# A nanobody against a Cro/C1-type helix-turn-helix protein

The binder covered a patch of helices and adjoining loops, part charged and part nonpolar, on a Cro/C1-type HTH DNA-binding domain-containing protein from Eubacteriales. All structures and effects described here came from computation, and none from experiment.

Target sequence: MSRTSEYKKEHDTKNIFYVKKYGKMHVCLAEIIERKHMTRNALARATDTRFEVVKKWYDDSITSIDLDVLARFCYVLDCKPEDLIKYQIEES

Starting nanobody: QVQLQESGGGLVQAGGSLRLSCAASGNISSIRSRGWYRQAPGKEREFVAAIYAVGITNYADSVKGRFTISRDNAKNTVYLQMNSLKPEDTAVYYCASGLNRYWGQGTQVTVSS

The two are predicted to dock like this:
């Protein structure tokens, strides 16, 4: 079995993430702090988190999550991780 | 499960003061914030004040400078001190916590002119 054939077989049969829409993670900070009547500045101060980081969470534009920041948000906002980040599979 | 119980409502003349209490029981370690909301007849429920973890507070503009929210962690109780009351403060006042998942039954505040 050639190296190209073996490599391609793995990609063709197991690498569905190249060709399928498997969903996206969505960050729901905006909805939560609006419901809690908290500002982005107040959250940044309460969590000792830079405003730019809070803004990225608010805008749903982050691509990675610092788990300590997530924990601070959950603590201050009285919420669980699943309230702040949601997996959506397959839009209709 | 968390239970919230408001108390301290009543009838008061304009310019007067009342202190509302919101006592929490049950799984209180799962809540770190408390808020006060109010609803007048025929109106939507509106935000009044909140106290968050680490002691940060926020107030609706209509009550800033007149109302003060505070917390006694030993008693698991949050207070709303309402001063300089106006007839437009007349409402049922509700305590809420847990992303507003838990609500008390409300306490009536009536401010007469």
């Amino acid at each position: 079995m050639s190296r190209t054939s073996e490599y391609k077989k793995e990609h063709d049969t197991k690498n569905i993430f190249y060709v399928k829409k498997y969903g996206k993670m969505h960050v729901c900070l905006a909805e939560i702090i609006e419901r809690k009547h908290m500002t982005r500045n107040a959250l940044a101060r309460a969590t000792d988190t830079r405003f730019e980081v809070v803004k990225k969470w608010y805008d749903d534009s982050i691509t990675s999550i610092d788990l300590d920041v997530l924990a601070r948000f959950c603590y201050v906002l009285d919420c669980k991780p699943e309230d702040l980040i949601k997996y959506q599979i397959e839009e209709s | 499960q968390v239970q919230l119980q408001e108390s301290g409502g009543g009838l008061v003349q304009a310019g007067g003061s009342l202190r509302l209490s919101c006592a929490a029981s049950g799984n209180i370690s799962s809540i770190r914030s408390r808020g006060w909301y109010r609803q007048a007849p025929g109106k939507e429920r509106e935000f009044v004040a909140a106290i968050y973890a680490v002691g940060i507070t926020n107030y609706a503009d209509s009550v800033k400078g007149r109302f003060t929210i505070s917390r006694d962690n030993a008693k698991n109780t949050v207070y709303l001190q309402m001063n300089s009351l106006k007839p437009e403060d007349t409402a049922v006042y509700y305590c809420a916590s847990g992303l507003n998942r838990y609500w008390g039954q409300g306490t009536q505040v009536t401010v007469s002119s």

Residues are numbered sequentially along each chain, without an antibody numbering scheme. The covered surface comprised the target's K36 to M38, its A46, the stretch from C74 to C79, and D83. Every swap was in one of the binder's three variable loops, CDR1 to CDR3, and each mutant was built on and compared with the running best, initially the starting nanobody.

## Mutant 1

Binding with S33G in CDR1 and Y52S in CDR2 was predicted to worsen sharply. The binder's S33 had hydrogen-bonded to target K36 and D78, while its Y52 lay against K36 and M38 and hydrogen-bonded to the backbone of K36 and H37. The mutant had no reliable pose, perhaps because the swaps removed a hydroxyl and an aromatic ring together.

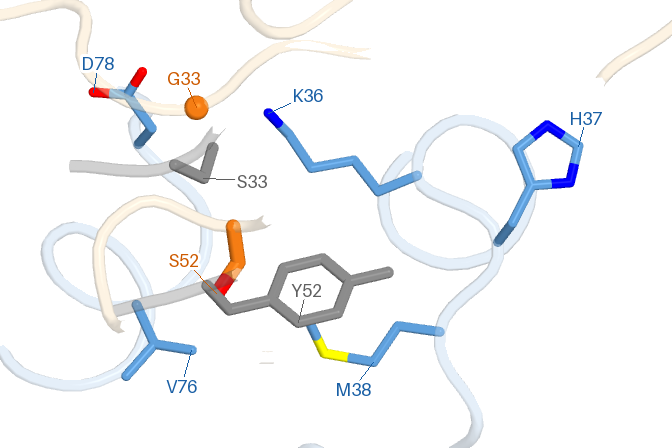
Y52S and S33G near target K36, H37, M38 and D78, with old side chains gray, new ones orange and target residues blue. The close-ups each come from a single predicted structure, whose polar contacts are dashed; the text goes by what most predictions agree on, which may be fewer bonds.

## Mutant 2

Carrying Y52L, V54I and I56L, all in CDR2, the binder was expected to attach far less firmly. Its V54 and I56 had both rested on target A46. Those swaps were conservative, whereas leucine at 52 gave up tyrosine's ring and hydroxyl. No placement could be trusted, so the new contacts were unknown.

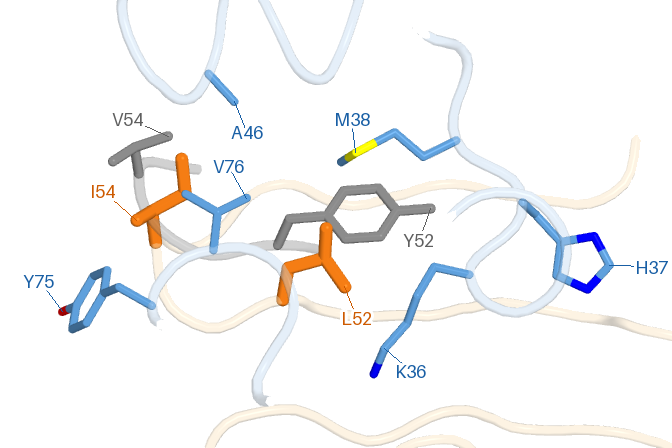
Y52L and V54I beside target K36, M38 and A46.

## Mutant 3

S33R and Y52H probably left the modelled binder binding much less tightly. Arginine put a long, positive side chain where serine had bonded to target K36, itself positive, and histidine offered M38 a smaller, more polar ring. Either could explain why the complex never settled.

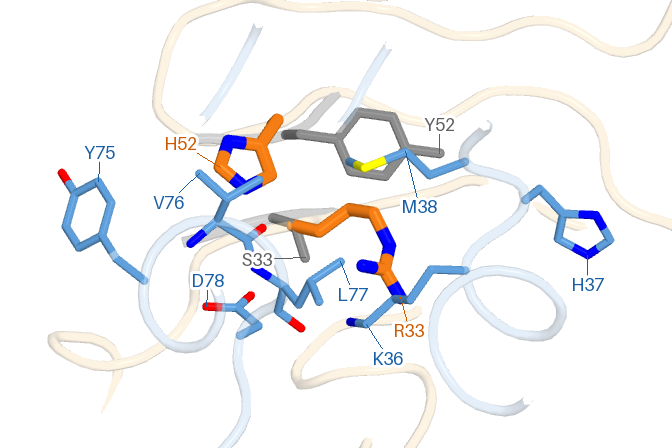
Y52H and S33R, laid onto the earlier design's pose, near target K36, M38 and D78.

## Mutant 4

Once R32K in CDR1 and Y52D were made, the predicted grip was far looser than the running best's. The binder's R32 had formed a salt bridge with target D78, packed against Y75 and hydrogen-bonded to the backbone of C74 and Y75. Lysine kept the charge without the branched head that can donate in several directions, and aspartate was an unlikely partner for nonpolar M38. The pose was uncertain.

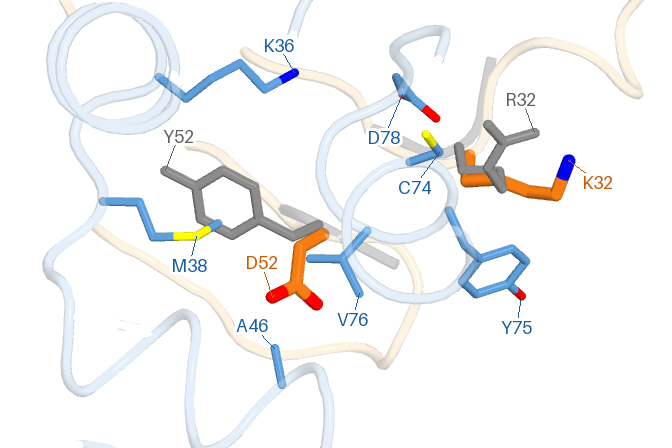
R32K and Y52D with target M38, C74, Y75 and D78.

## Mutant 5

Binding with Y52L and V54I was predicted to worsen. This was mutant 2 without I56L, and although the drop was smaller, there was again no dependable pose. Losing the binder tyrosine's contacts with target K36 to M38 seemed the likelier cause, but extra bulk against A46 could not be excluded.

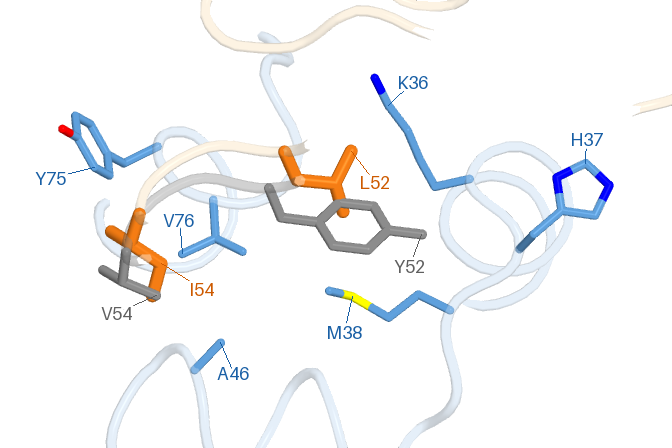
Y52L and V54I near target K36, H37, M38 and A46.

## Mutant 6

Carrying G98K and L99F in CDR3, the binder was expected to attach much less firmly, and it could not be placed with confidence. Its G98 had only grazed target K36 and D78, while L99 packed against K36, C79 and D83. Both replacements were larger and may have crowded the loop off this surface.

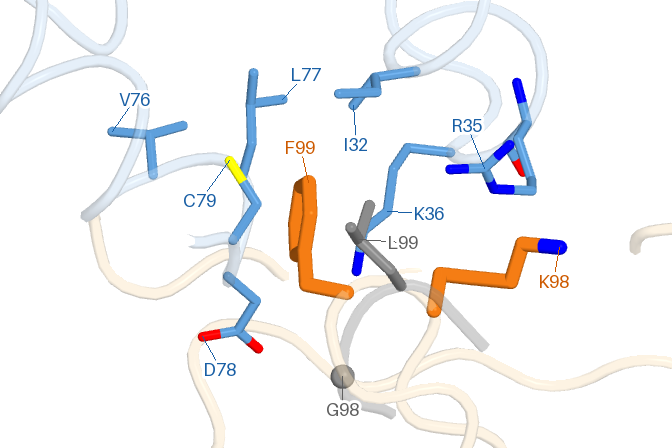
L99F and G98K, laid onto the earlier design's pose, near target K36, D78 and C79.

## Mutant 7

I56L in CDR2 and N100E in CDR3 probably left the modelled binder binding far more tightly. The binder's N100 had hardly reached target R35 and K36, but glutamate packed against R35 and formed salt bridges with both. An acid facing this basic pair was an appealing explanation, though position 56 also changed partners, from target A46 to M38.

Nearby, the hydrogen bonds to target K36 were rearranged: the binder's framework Y37 gained one, while its S33 and Y52 lost theirs. This mutant became the running best.

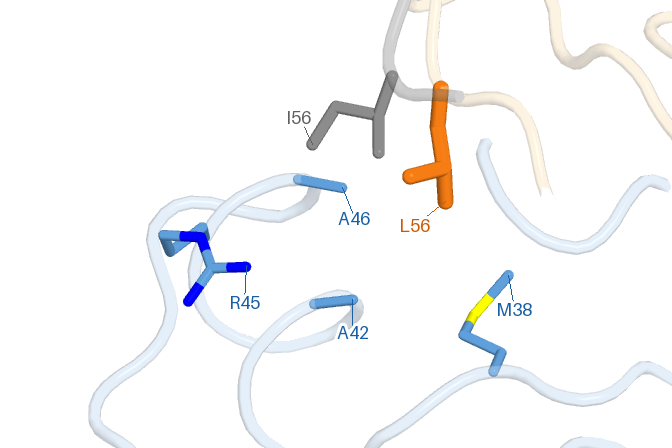
I56L among target M38, A42, R45 and A46.

## Mutant 8

Once N58H in CDR2 and G98R were made, the predicted grip was much looser than the running best's. The binder's N58 had hydrogen-bonded to the backbone of target K36 and packed against H37 and M38, while the backbone of G98 bonded to D78. No credible pose remained, suggesting that at least one of these positions lacked room for a larger residue.

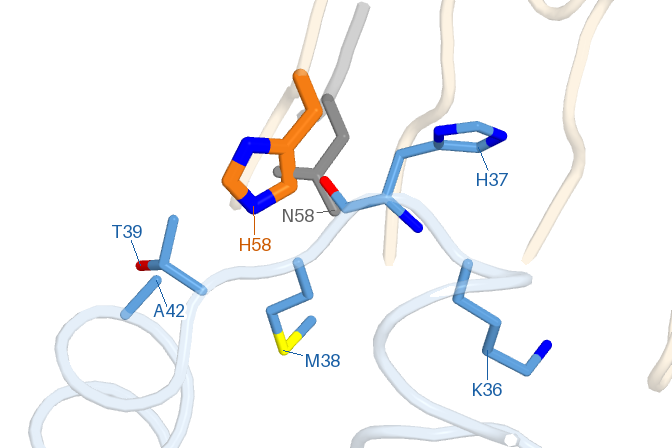
N58H beside target K36, H37 and M38.

## Mutant 9

Binding with Y52R, L56Q and the CDR3 swap S97A was predicted to worsen greatly, and the pose was unresolved. The binder's Y52 had packed against target K36, M38 and L77, and its L56 against M38, so the replacements brought charge and polarity to a largely greasy patch. Alanine also removed the hydroxyl with which S97 had bonded to target D78.

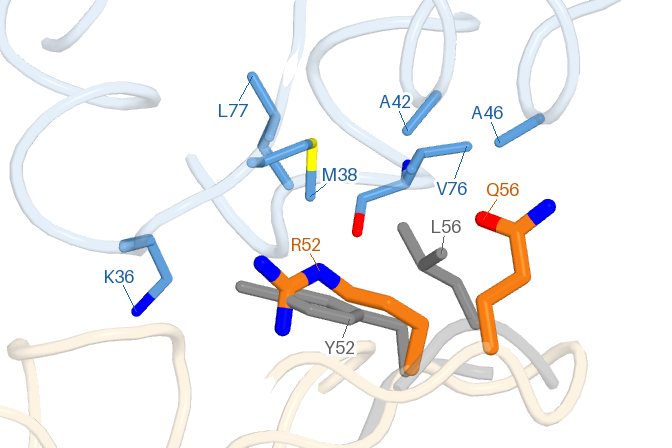
Y52R and L56Q, laid onto the earlier design's pose, near target K36, M38 and L77.

## Mutant 10

Carrying N58T and E100D, the binder was expected to attach more firmly. Threonine kept asparagine's hydrogen bond to the target K36 backbone and its packing against H37 and M38. Aspartate kept the salt bridges to target R35 and K36 but no longer packed against R35, and binder L99 lost touch with K36. These contacts did not explain the gain. Both swaps were carried forward.

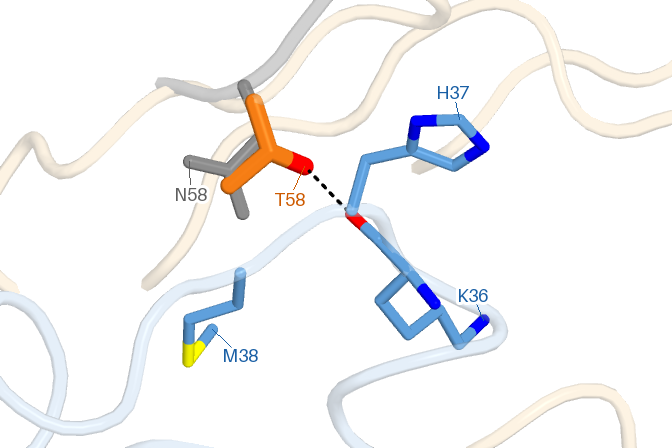
N58T against target K36, H37 and M38.

## Mutant 11

R32Y and S33M probably left the modelled binder binding less tightly. Tyrosine still lay against target Y75 and D78, but arginine's salt bridge and its hydrogen bonds to the C74 and Y75 backbone were gone. Methionine packed against D78 without serine's side-chain hydrogen bond. The binder's backbone still held D78, so the loss plausibly came from the missing polar side-chain contacts.

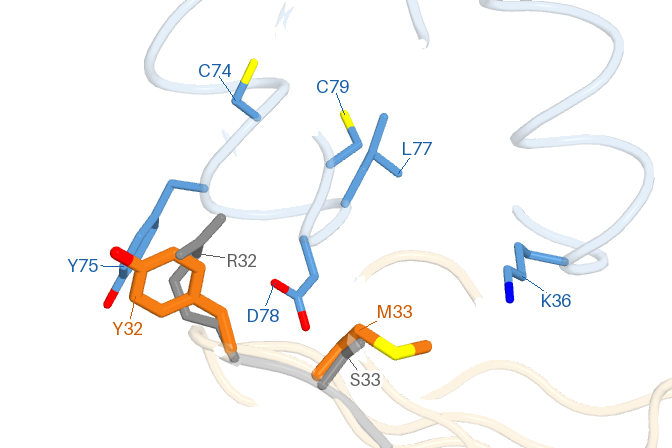
R32Y and S33M near target C74, Y75 and D78.

## Mutant 12

Once I31V and S33E in CDR1 and D100E in CDR3 were made, the predicted grip was tighter than the running best's. The binder's E33 formed a salt bridge with target K36, which may have outweighed its closeness to the like charge of D78. E100 now paired with target R35 alone, giving each basic residue its own acid. Position 31 only brushed D78, before and after.

Elsewhere, binder V54 moved from target A46 to V76, L56 reached A42, L99 regained K36, and S97 lost its bond to D78. No single swap could be credited, and all three entered the running best.

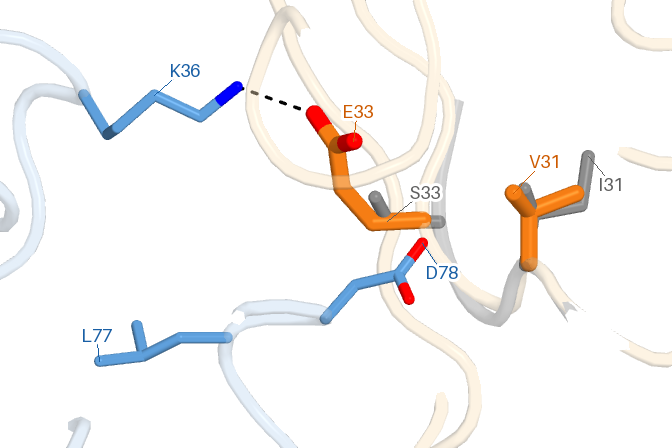
S33E and I31V near target K36, L77 and D78.

## Mutant 13

Binding with E33D and S97M was predicted to worsen markedly. Aspartate kept the same kinds of contact as glutamate, including the salt bridge to target K36, while methionine made no lasting target contact where serine had skimmed D78. The pose shifted, however: binder R32 lost its bond to the target C74 backbone, and framework Y37 switched from K36 to H37. The shorter acid or the bulkier methionine could have caused the movement.

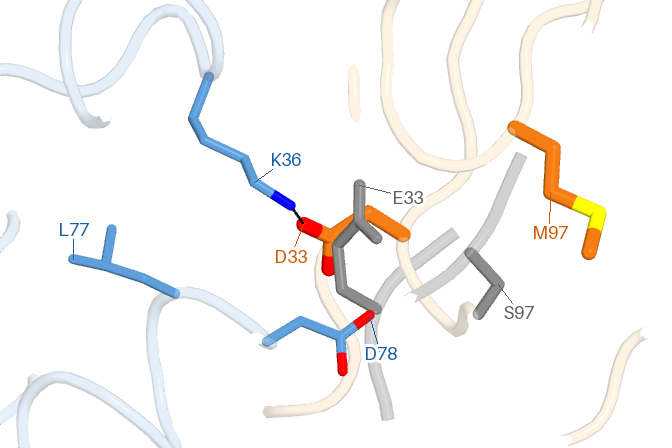
E33D and S97M beside target K36, L77 and D78.

## Mutant 14

Carrying V54L and L99S, the binder was expected to attach far less firmly. Its L99 had packed against target I32, K36, C79 and D83 and shared a backbone hydrogen bond with D78. Serine made only glancing contacts, and binder R101 came away from target K80. Leucine at 54 also gave up valine's packing against target V76. The emptied space around position 99 looked like the larger cost.

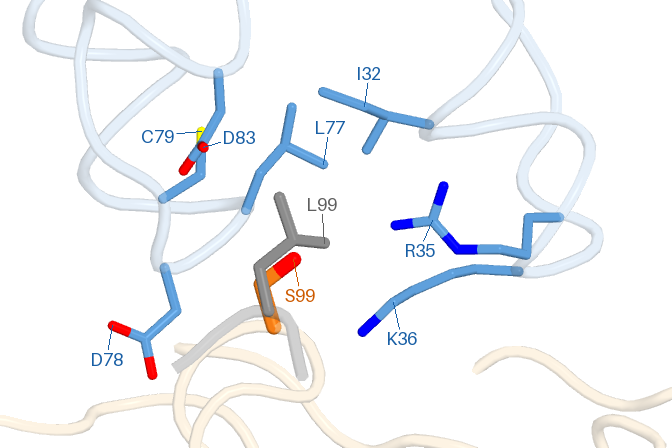
L99S among target I32, K36, C79 and D83.

## Mutant 15

V31M and Y52M probably left the modelled binder binding much less tightly. Position 31 stayed at the fringe of target D78. Methionine at 52 kept tyrosine's packing against target M38 and L77 and added K36 and V76, but binder L99 lost its K36 contact and its backbone bond to D78. Touching more residues was evidently not enough; the rigid ring may have helped to seat the other loops.

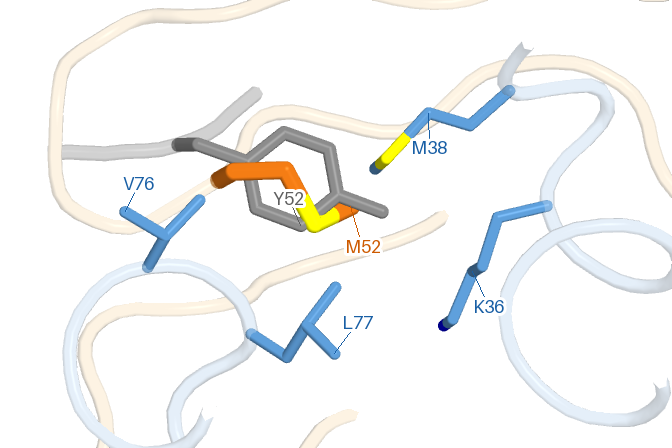
Y52M against target K36, M38, V76 and L77.

## Mutant 16

Once R32L, Y52W and T58H were made, the predicted grip was far looser than the running best's. Leucine could not reproduce the binder arginine's polar bonds to target C74, Y75 and D78. Tryptophan and histidine both added bulk beside target M38, so keeping a ring at 52 did not suffice in this combination. No convincing complex emerged to separate the effects.

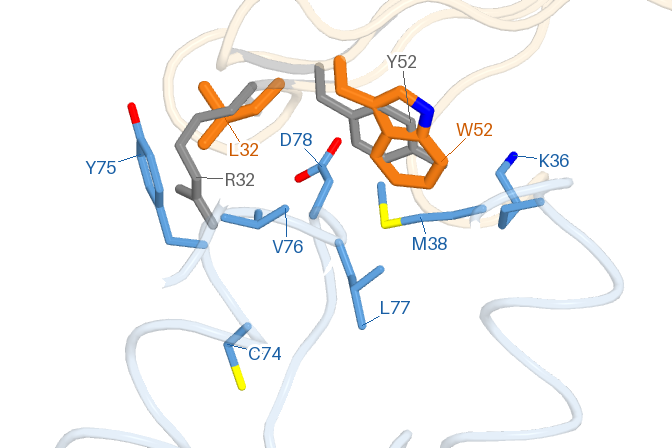
R32L and Y52W near target M38, Y75, L77 and D78.

## Mutant 17

Binding with E33S, Y52L and T58N was predicted to worsen steeply. Two swaps restored starting residues, with serine giving up the salt bridge to target K36, and leucine replaced the ring that lay against target M38 and L77. As with the earlier Y52L mutants, the binder's position was in doubt.

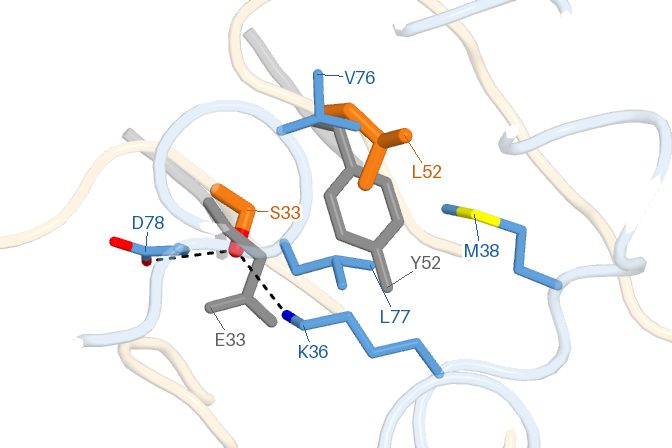
E33S and Y52L near target K36, M38, L77 and D78.

## Mutant 18

Carrying A50Q in CDR2 and L99Y, the binder was expected to attach much less firmly. Glutamine hydrogen-bonded to and packed against target K36, which alanine had scarcely met. Tyrosine still packed against target I32, C79 and D83 and bonded to R35, but lacked leucine's K36 contact and backbone bond to D78. Binder E33 also lost its salt bridge to K36, so the new hydrogen bonds seemed to come at the expense of more valuable contacts.

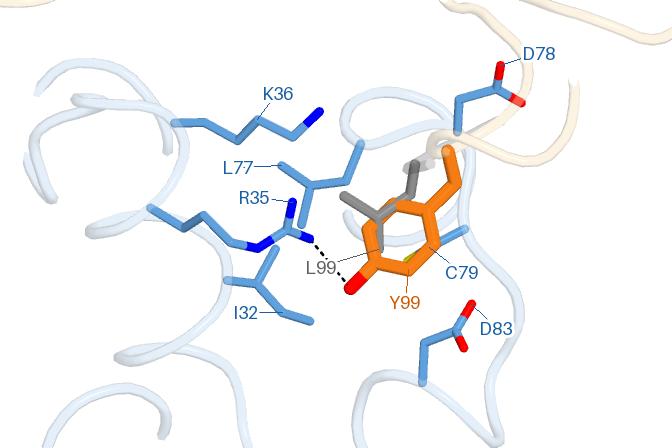
L99Y among target I32, R35, C79 and D83.

## Mutant 19

R32V and E33S probably left the modelled binder binding far less tightly. Valine kept the backbone bond and packing with target D78, but lost arginine's salt bridge and its hold on C74 and Y75. Serine hydrogen-bonded to D78 in place of glutamate's salt bridge to K36. CDR1 thus had no charge pair left, which likely accounted for the drop.

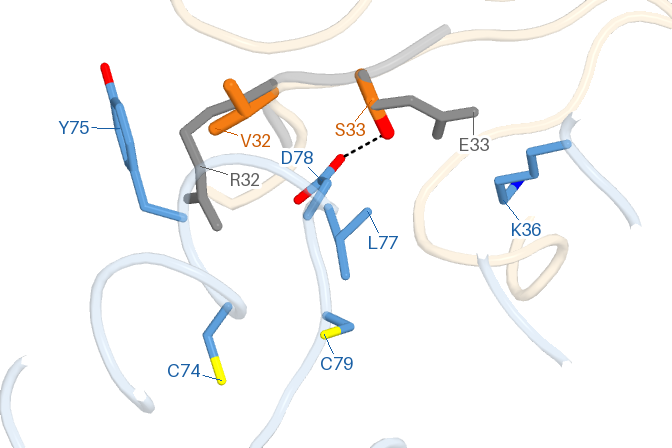
R32V and E33S near target K36, C74, Y75 and D78.

## What this target wants from a binder

The best design overall was mutant 12, which differed from the start by I31V, S33E, I56L, N58T and N100E. Its interface was modelled with confidence, and its predicted binding was far stronger than the start's.

Final nanobody: QVQLQESGGGLVQAGGSLRLSCAASGNISSVRERGWYRQAPGKEREFVAAIYAVGLTTYADSVKGRFTISRDNAKNTVYLQMNSLKPEDTAVYYCASGLERYWGQGTQVTVSS

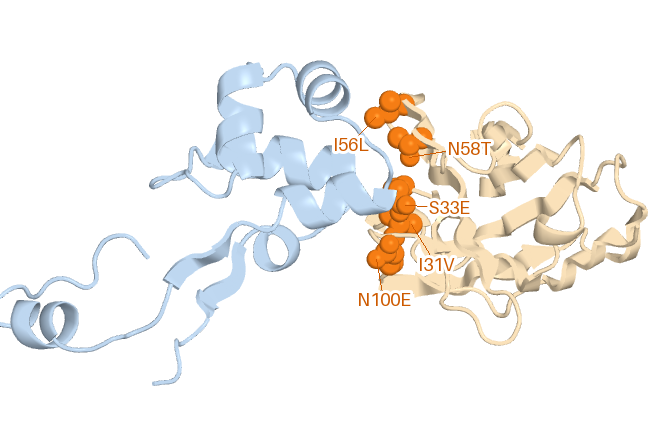
The whole final complex, with the target pale blue, the binder pale orange and the side chains that differ from the start as orange spheres.

Swaps always came in groups, so preferences at single positions remained inferences. The predictions favored matching the target's charges: arginine at binder position 32 for target D78 and the backbone of C74 and Y75, glutamate at 33 for K36, and either acid at 100 for R35. Target D78 also took hydrogen bonds from the binder backbone in both CDR1 and CDR3.

For packing, they favored tyrosine at 52 against target M38 and L77, with the aliphatic V54 and L56 covering V76, M38 and A42. A small polar residue such as threonine suited position 58, beside the target K36 backbone, and leucine at 99 fitted against target I32, K36 and C79.

The predictions argued against replacing binder R32, Y52 or L99, since every mutant that did so fared worse. They also disfavored long basic residues in place of G98, histidine at 58, and added contacts that displaced the existing bonds to target K36 and D78.